# Fitting a nanobody to a MoaD/ThiS family protein

A methionine near the tail of the target, a MoaD/ThiS family protein, lies among four side chains of the starting nanobody. Nearby, the target offers a largely hydrophobic strand surface and a short helix.

Target sequence: MIRVALPAHLRTLARVGAEVQLEIEGRVTQRTLLDALEARHPVLRGTIRDHVTKQRRAFVRFFACGEDLSHELPDAPLPDAVRSGAEPYVVLGAMAGG

Starting nanobody: QVQLVETGGGLVQPGGSLRLSCTASGFDIDDYQMNWVRQAPGKGLEWLSSIVIKYNIELYADSVKGRFTISRDNAKNTLYLQMNSLQPDDTAVYFCAKEDEGDDDGASFYWGQGTQVTVSS

Backbone model:
């Protein structure tokens, strides 16, 4: 089970706890993870990625295994620790500043 | 009763250092994204740094990266900002901020009163 950590306001919007658990068949990438998250919680569509272009929104960052993944290619495989559930994929809301 | 109290500001010379503290009550700083922001005279808010203690994440604005360090003491429920190599344009009121869980009370973040930092010869 893959663990996704959400910022507080998205947890409230989706009525979920600190982490959402997902099952993803096939390759585990940022795209497939976020697709699965949005499929399970449709209210999150547009809050993390643009709902049409699927580009990451400017005030959102992605972090896993000690690395900022916000600028990685969306189809690159995620680390094995994310796939196994040993480490979470973390969605952060950054304050506007740049 | 969420409260954030910033302390540790003061007057320093250019090149000097200060450590700011933010003591939280009414919640556990482990459970939320915590931030440092500042407001210089006549300017808007500028984000400086964030920490997500639960996941060991620290983020910095480019303008302060390498000079400022965010840290915490969980036993004291206190957040810190170590500021080194201070320059006159770092003069501002510094706030710590807690992310808010909901929208019903009108604010996305909860802030303290701030602490003044003045860098001057």
């Amino acid at each position: 089970m893959i663990r996704v950590a959400l910022p507080a306001h998205l947890r409230t919007l989706a009525r979920v706890g600190a982490e959402v658990q997902l099952e993803i068949e096939g390759r585990v990438t940022q795209r497939t993870l976020l697709d699965a998250l949005e499929a399970r919680h449709p209210v999150l569509r547009g809050t993390i990625r643009d709902h049409v272009t699927k580009q990451r929104r400017a005030f959102v960052r992605f972090f896993a295994c000690g690395e900022d993944l916000s600028h990685e290619l969306p189809d690159a495989p995620l680390p094995d620790a994310v796939r196994s559930g040993a480490e979470p994929y973390v969605v952060l809301g950054a304050m506007a500043g740049g | 009763q969420v409260q954030l109290v910033e302390t540790g500001g003061g007057l320093v010379q250019p090149g000097g250092s200060l450590r700011l503290s933010c003591t939280a009550s009414g919640f556990d700083i482990d459970d939320y994204q915590m931030n440092w922001v500042r407001q210089a005279p006549g300017k808007g808010l500028e984000w400086l740094s964030s920490i997500v203690i639960k996941y060991n994440i620290e983020l910095y604005a480019d303008s302060v990266k390498g000079r400022f360090t965010i840290s915490r003491d969980n036993a004291k429920n206190t957040l810190y900002l170590q500021m080194n190599s201070l320059q006159p344009d770092d003069t501002a009121v510094y706030f710590c901020a807690k992310e808010d869980e909901g929208d019903d009370d009108g604010a996305s973040f909860y802030w303290g009163q701030g602490t003044q930092v003045t860098v001057s010869s």

Every structure here is computed, and every verdict on binding comes from a prediction rather than a measurement. Numbering runs sequentially along each chain, without an antibody scheme. Target residues are always marked as such; all others belong to the binder.

The methionine is target M95, surrounded by N35, V37, W47 and F109. In CDR1, Q33 hydrogen-bonds to the backbone of target G93. In CDR2, Y55 and I57 cover the strands, while E99 and E101 in CDR3 meet the helix. A script makes each mutant from the incumbent, the best design so far.

## CDR3 and the helix

Q: With D103P+D104S, would the binder hold the target more firmly?

A: Yes, it is predicted to hold more firmly. Neither CDR3 aspartate has a steady contact, whereas P103 rests against target T12 and L13, and S104 grazes target H9, L10 and L13. Proline offers the helix a nonpolar ring and may stiffen the loop, though shedding negative charge could also help. Both swaps enter the new incumbent.

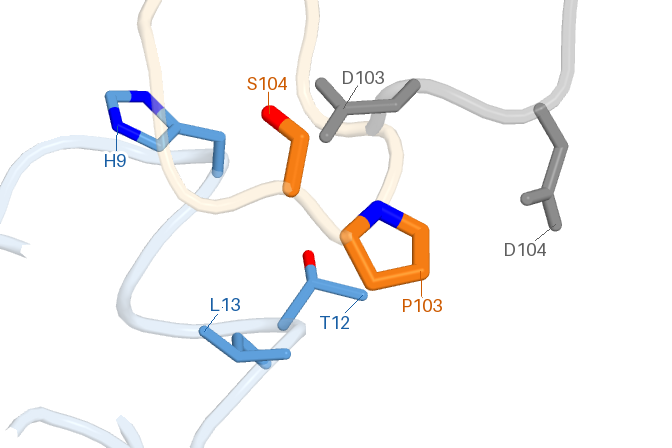
D103P+D104S beside target H9, T12 and L13, with the old binder laid onto the new pose, old side chains gray, new ones orange and target residues blue. Throughout, dashed lines are the polar contacts of just the one model drawn; a bond that most other predictions lack is treated as absent in the text.

## The strands and the helix together

Q: Would Y55I+I57F+E99M+E101Q outcompete the incumbent for the target?

A: No, it is expected to lose badly. The incumbent's Y55 hydrogen-bonds to target E19, I57 lies on target F63, V90 and L92, and E99 and E101 bond to target A8 and T12, respectively. The mutant cannot be placed reliably, perhaps because both patches are disturbed at once.

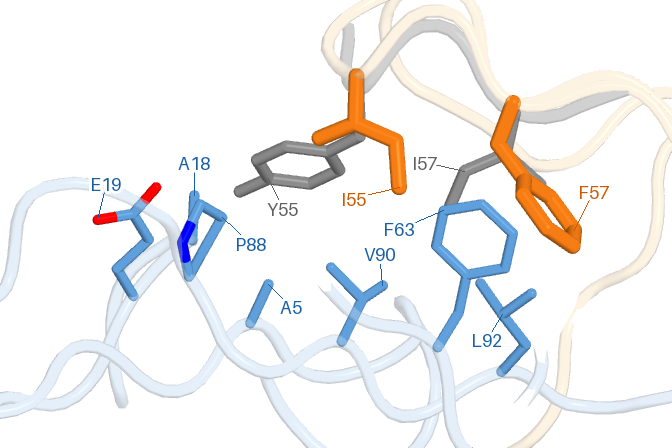
Y55I+I57F laid onto the earlier pose, near target A5, A18, E19, F63, P88, V90 and L92.

Q: Is binding impaired by Y55F+A107L?

A: Yes, predicted binding is severely impaired. F55 keeps the tyrosine's packing against target A5, P88 and V90 but lacks the hydroxyl that bonds to target E19. In CDR3, L107 trades alanine's faint contact with target H9 for faint ones with target F59 and A94. The lost bond is a likely cause, but the bulkier leucine may share the blame.

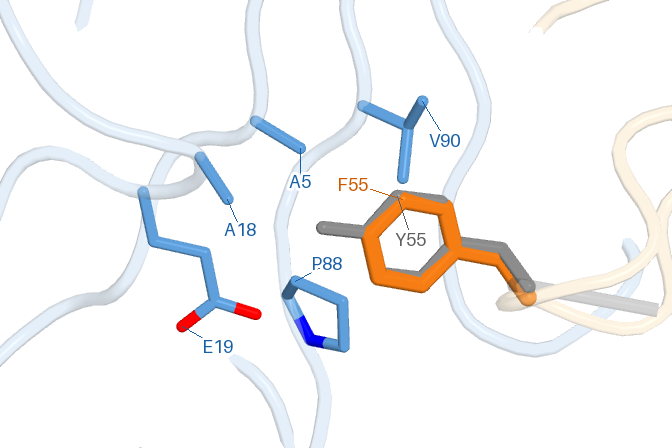
Y55F with target A5, A18, E19, P88 and V90.

Q: Would S104D+A107P+F109Y give the binder a firmer hold?

A: No, the modelled hold is weaker. D104 loses serine's light touch on target L13, P107 settles against target H9, and Y109 meets target M95 as phenylalanine does. These contacts hardly explain the decline; the restored charge or a hydroxyl beside the methionine may be unwelcome.

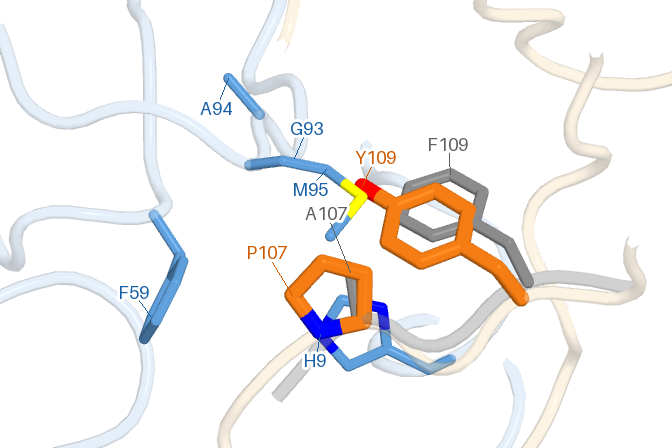
A107P+F109Y with target H9, F59, G93, A94 and M95.

Q: Would the K54F+D100Y mutant win the target from the incumbent?

A: No, it is predicted to lose by a wide margin. K54 in CDR2 only brushes target A18, and D100 in CDR3 only brushes target A8 and H9. With aromatic rings replacing both charges, no dependable pose emerges. Such slight original contacts leave the result unexplained.

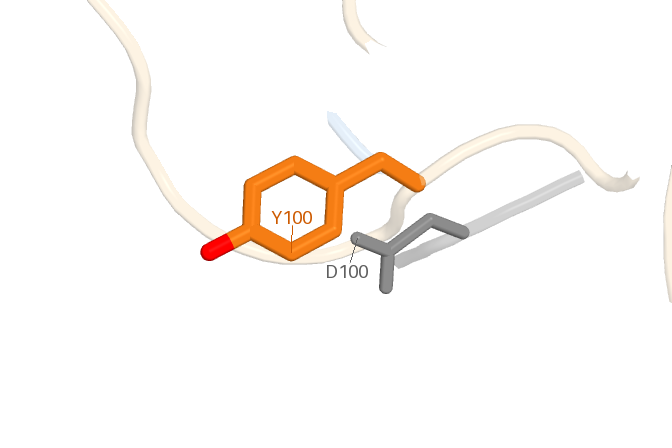
D100Y, with no target residue close enough to draw.

Q: Does Y55V+L59I+S104T impair binding?

A: Yes, computed binding falls sharply. Valine has neither the ring nor the hydroxyl that Y55 uses on the strands. L59 in CDR2 merely skims target R61 and L92, as S104 skims the helix. The tyrosine's loss is thus the natural suspect, but there is no trustworthy pose to check.

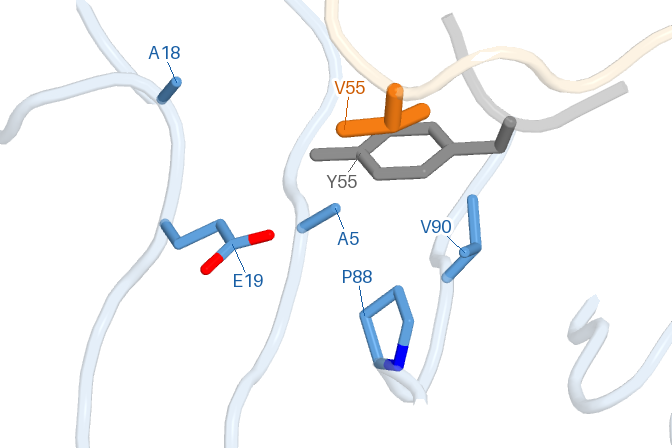
Y55V with target A5, A18, E19, P88 and V90.

Q: With K54M+D100Q+E101Y+D105L, would the binder grip more firmly?

A: No, far less firmly, by prediction. K54 and D100 are peripheral, but E101 lies against target A8 and D105 against target T47, and their backbones bond to target T12 and R57, respectively. The mutant's placement is uncertain. Removing three CDR3 carboxylates may change how the loop sits.

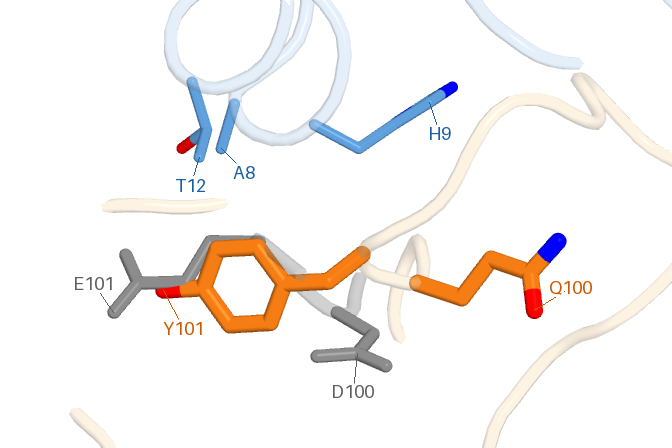
D100Q+E101Y with target A8, H9 and T12.

## Around the methionine and its neighbouring strand

Q: Would D100N+D105G+G106H+F109I outcompete the incumbent?

A: No, it is expected to fall far behind. N100 keeps a light touch on the helix, but G105 gives up target T47 and R57, H106 finds no steady partner, and I109 loses target M95. A new backbone bond from framework L45 to target G98, and L59 packing on target L92, do not compensate. Glycine may loosen the loop, and isoleucine may lack the ring's reach.

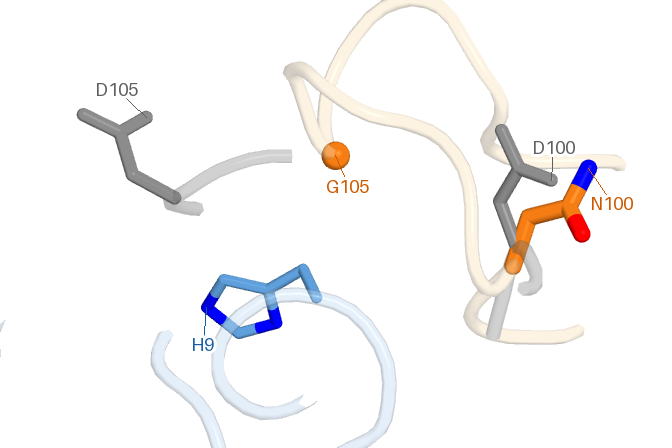
D100N+D105G near target H9, with the old binder laid onto the new pose.

Q: Is binding impaired by N35W+V52Y+E101M+S104H?

A: Yes, heavily, in the model. W35 in CDR1 adds target G93 and A94 to its methionine contact. Y52 in CDR2 leaves target L92, which Q33 now touches, and hydrogen-bonds to target R11. However, M101 loses the backbone bond to target T12, and H104 has no steady contact. The larger side chains may gain their contacts at the expense of the overall fit.

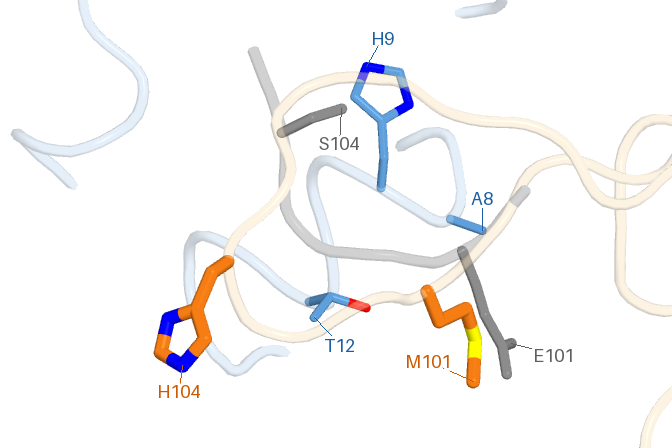
E101M+S104H with target A8, H9 and T12.

Q: Would V52I+Y55W+D105L tighten the binder's hold?

A: No, the predicted hold is much looser. I52 stays on target L92, and W55 covers the tyrosine's patch without bonding to target E19. L105 loses the backbone bond to target R57 and only grazes target T47. A107 gains target G93, but Y32 slips from target A8 and I57 from target L92. Extra hydrophobic bulk seems a poor substitute for the lost bonds.

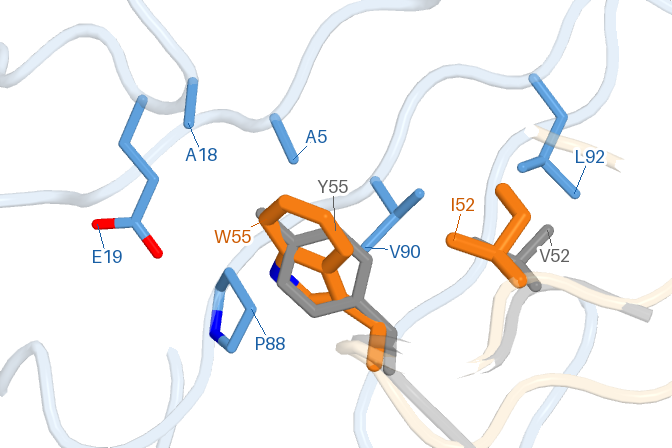
V52I+Y55W with target A5, A18, E19, P88, V90 and L92.

Q: Would Q33R+V52F+G102N beat the incumbent to the target?

A: No, the prediction is that it loses. R33 keeps the bond to target G93 and adds target M95, F52 stays on target L92, and N102 leans on target H9. But the pose shifts: E99 gains a salt bridge to target R11 and D100 meets target P7, while target A8 loses its bond from E99 and its packing with Y32 and E101. Those losses plausibly outweigh the gains.

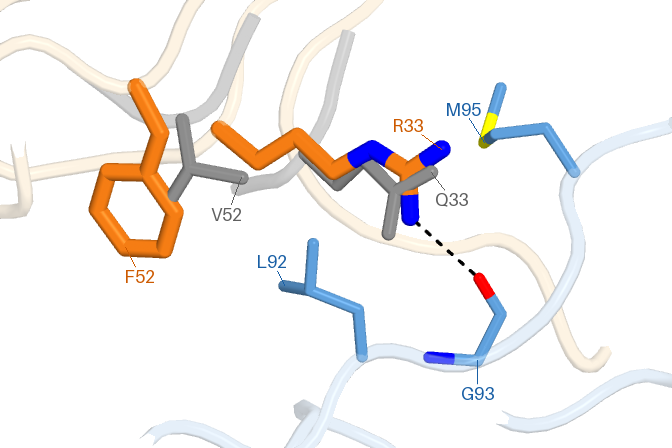
Q33R+V52F with target L92, G93 and M95.

## The CDRs across the target's strands, helix and loops

Q: Does binding suffer with L59E+D100W+A107M?

A: Yes, predicted binding suffers greatly. All three original residues touch lightly: L59 at target R61 and L92, the others at the helix. The mutant has no reliable pose, so contacts cannot settle the cause. A charge beside the hydrophobic strands and crowding in CDR3 are both possible.

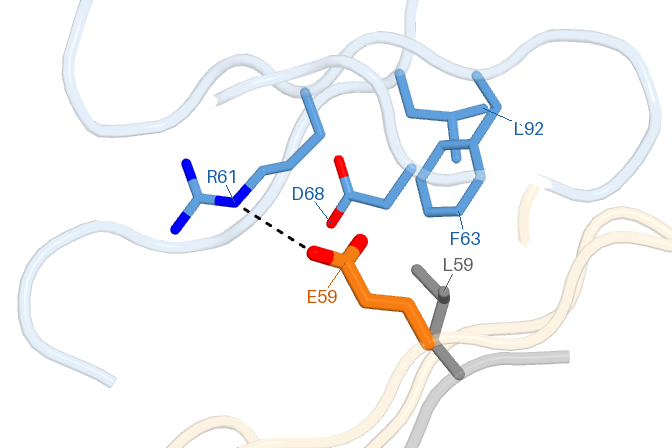
L59E with target R61, F63, D68 and L92.

Q: With Q33I+Y55V+P103S+D105E, would the binder hold on more firmly?

A: No, it is computed to hold far less firmly. Isoleucine and valine cannot supply side-chain hydrogen bonds to target G93 and E19. Serine removes the ring resting on target T12 and L13, and glutamate lengthens the side chain beside target T47. No convincing pose results, and any of these could contribute.

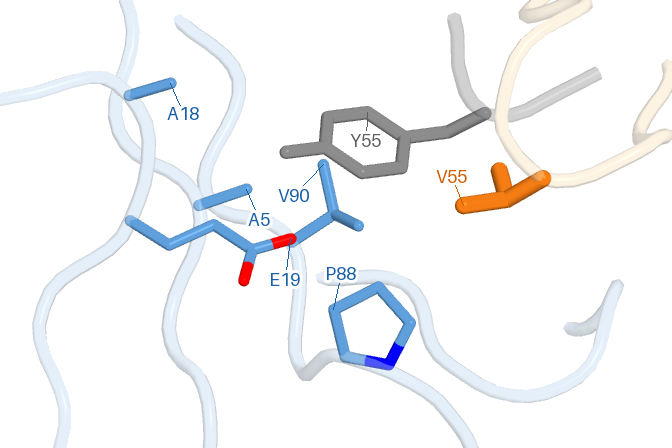
Y55V beside target A5, A18, E19, P88 and V90.

Q: Would Q33T+E101L outcompete the incumbent?

A: No, a heavy loss is predicted. Threonine may be too short to reach target G93 as Q33 does, and leucine puts a nonpolar branch where E101 meets target A8 and T12. Both ideas remain guesses, since the mutant cannot be positioned with confidence.

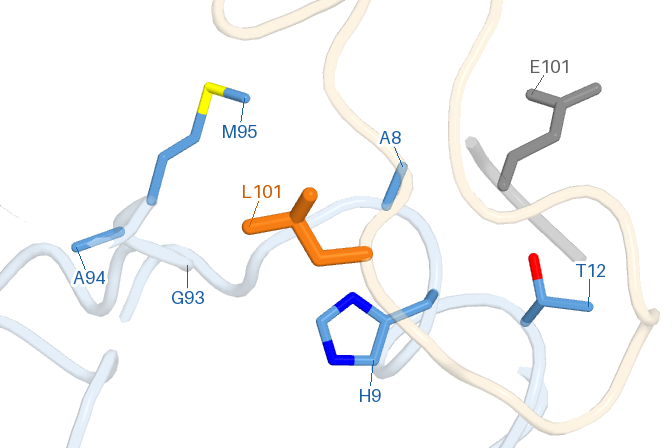
E101L laid onto the earlier pose, near target A8, H9, T12, G93, A94 and M95.

Q: Is binding impaired by M34V+G102S+G106I+A107P?

A: Not at all; predicted binding is enhanced. G106 and A107 only skim target H9, whereas I106 rests on target F59 and P107 fits against target H9, F59 and G93. Salt bridges form from E99 to target R11 and from D105 to target R57, although V52 leaves target L92. Position 34 still has no steady contact, and S102 just brushes target H9.

Nonpolar packing and a stiffer loop probably help. Yet A107P also appears in an earlier losing mutant, so it guarantees nothing alone. All four swaps pass into the new incumbent.

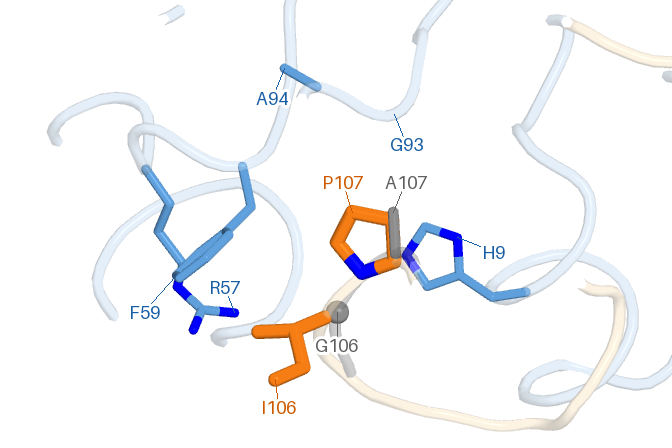
G106I+A107P with target H9, R57, F59, G93 and A94.

Q: Would D105W+I106N+F109A make the hold firmer?

A: No, the modelled hold is far weaker. W105 reaches target H9, L10, V60 and G93, but abandons target T47 and both the backbone bond and salt bridge to target R57. N106 loses target F59, and A109 loses target M95. P107 also leaves target H9 and F59, and the E99 salt bridge breaks, suggesting that CDR3's contacts depend on one another.

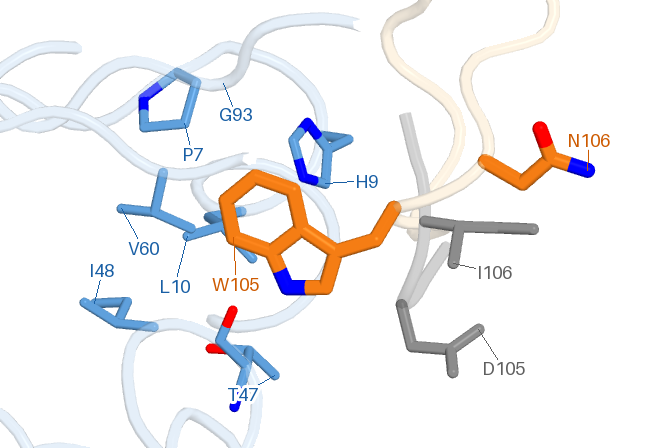
D105W+I106N near target P7, H9, L10, T47, I48, V60 and G93, with the old binder laid onto the new pose.

Q: Would D28N+V34M+I106G+P107A win the target from the incumbent?

A: No, it is expected to lose. Positions 28 and 34 have no steady contact either way. G106 and A107 give up target F59, although A107 stays on target G93 and makes a backbone bond to target H9. V52 regains target L92, but both salt bridges vanish. This partial reversal supports the idea that I106 and P107 together organise the loop.

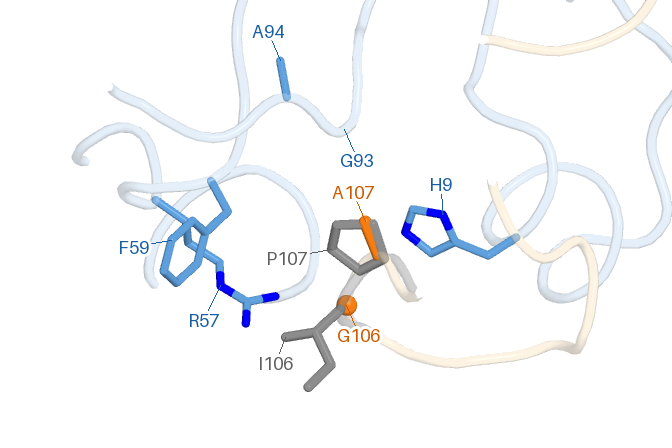
I106G+P107A with target H9, R57, F59, G93 and A94.

## CDR1 and the base of CDR3

Q: Does Y32Q+Y55L+E99M impair binding?

A: Yes, predicted binding drops steeply. Q32 loses target A8. L55 touches target A18 and E19 but forfeits the tyrosine's hydrogen bond and packing patch. M99 meets target P7, H9 and G93, with no carboxylate for target A8 or R11. Q33 loses its bond to target G93, and W47 replaces I57 on target F63 and L92. The missing polar bonds may be what keeps the interface aligned.

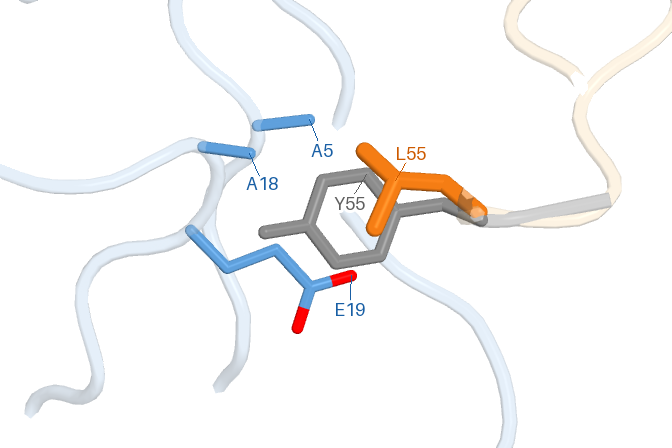
Y55L near target A5, A18 and E19, with the old binder laid onto the new pose.

Q: With D30F+D100S+E101D, would the binder hold the target more firmly?

A: Yes, a firmer hold is predicted. Where D100 only grazes the helix, S100 forms a backbone-to-backbone hydrogen bond with target H9. The shorter D101 keeps glutamate's charge, its packing on target A8 and its backbone bond to target T12. Position 30 has no steady contact before or after. Smaller side chains may let CDR3 settle closer, though no swap is tested alone. All three are kept.

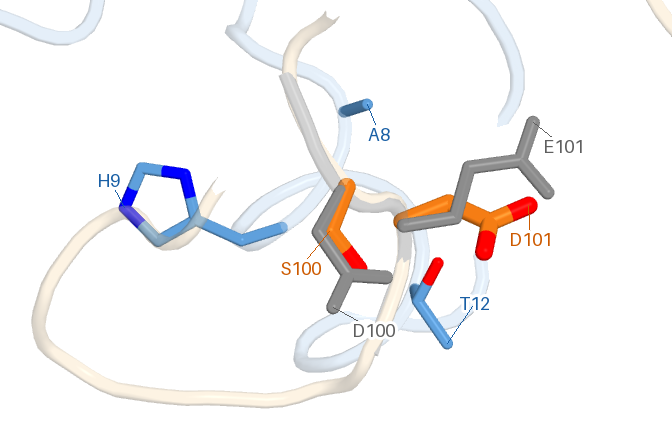
D100S+E101D with target A8, H9 and T12.

## The whole interface

The best design carries D30F+M34V+D100S+E101D+G102S+D103P+D104S+G106I+A107P. It is predicted to bind far better than the start, and its modelled interface is confident.

Final nanobody: QVQLVETGGGLVQPGGSLRLSCTASGFDIFDYQVNWVRQAPGKGLEWLSSIVIKYNIELYADSVKGRFTISRDNAKNTLYLQMNSLQPDDTAVYFCAKESDSPSDIPSFYWGQGTQVTVSS

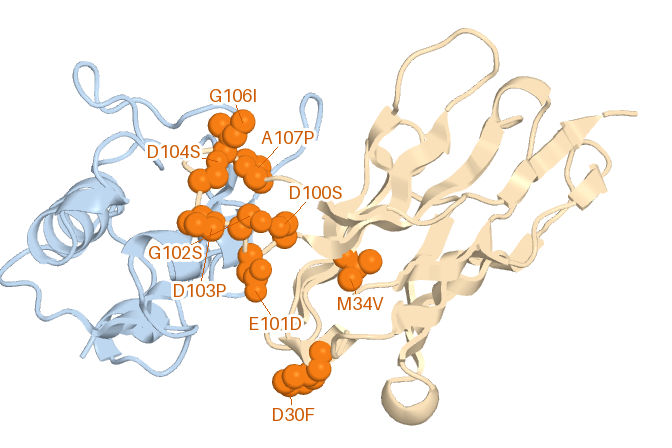
The final complex, with the target pale blue, the binder pale orange and side chains that differ from the start as orange spheres.

On the strands, the predictions favor tyrosine at 55, with its ring on target A5, P88 and V90 and its hydroxyl at target E19. Aliphatic I57 and L59 cover target F63. Target M95 suits a hydrophobic cradle, here V37, F109 and W111, with Q33 bonding to target G93 nearby.

At the helix, they favor Y32 against target A8, glutamate at 99 for target A8 and R11, a small residue at 100, an acid at 101 and proline at 103. Further along CDR3, they favor aspartate at 105 for target R57, then nonpolar I106 and P107 on target F59.

They disfavor replacing Y55, shrinking F109, putting large aromatics at 100, or exchanging the acids at 99, 101 and 105 for hydrophobic side chains. Since every mutant combines swaps, these are patterns rather than isolated effects. Overall, the predictions favor adding contacts at lightly engaged CDR3 positions while keeping the existing hydrogen bonds.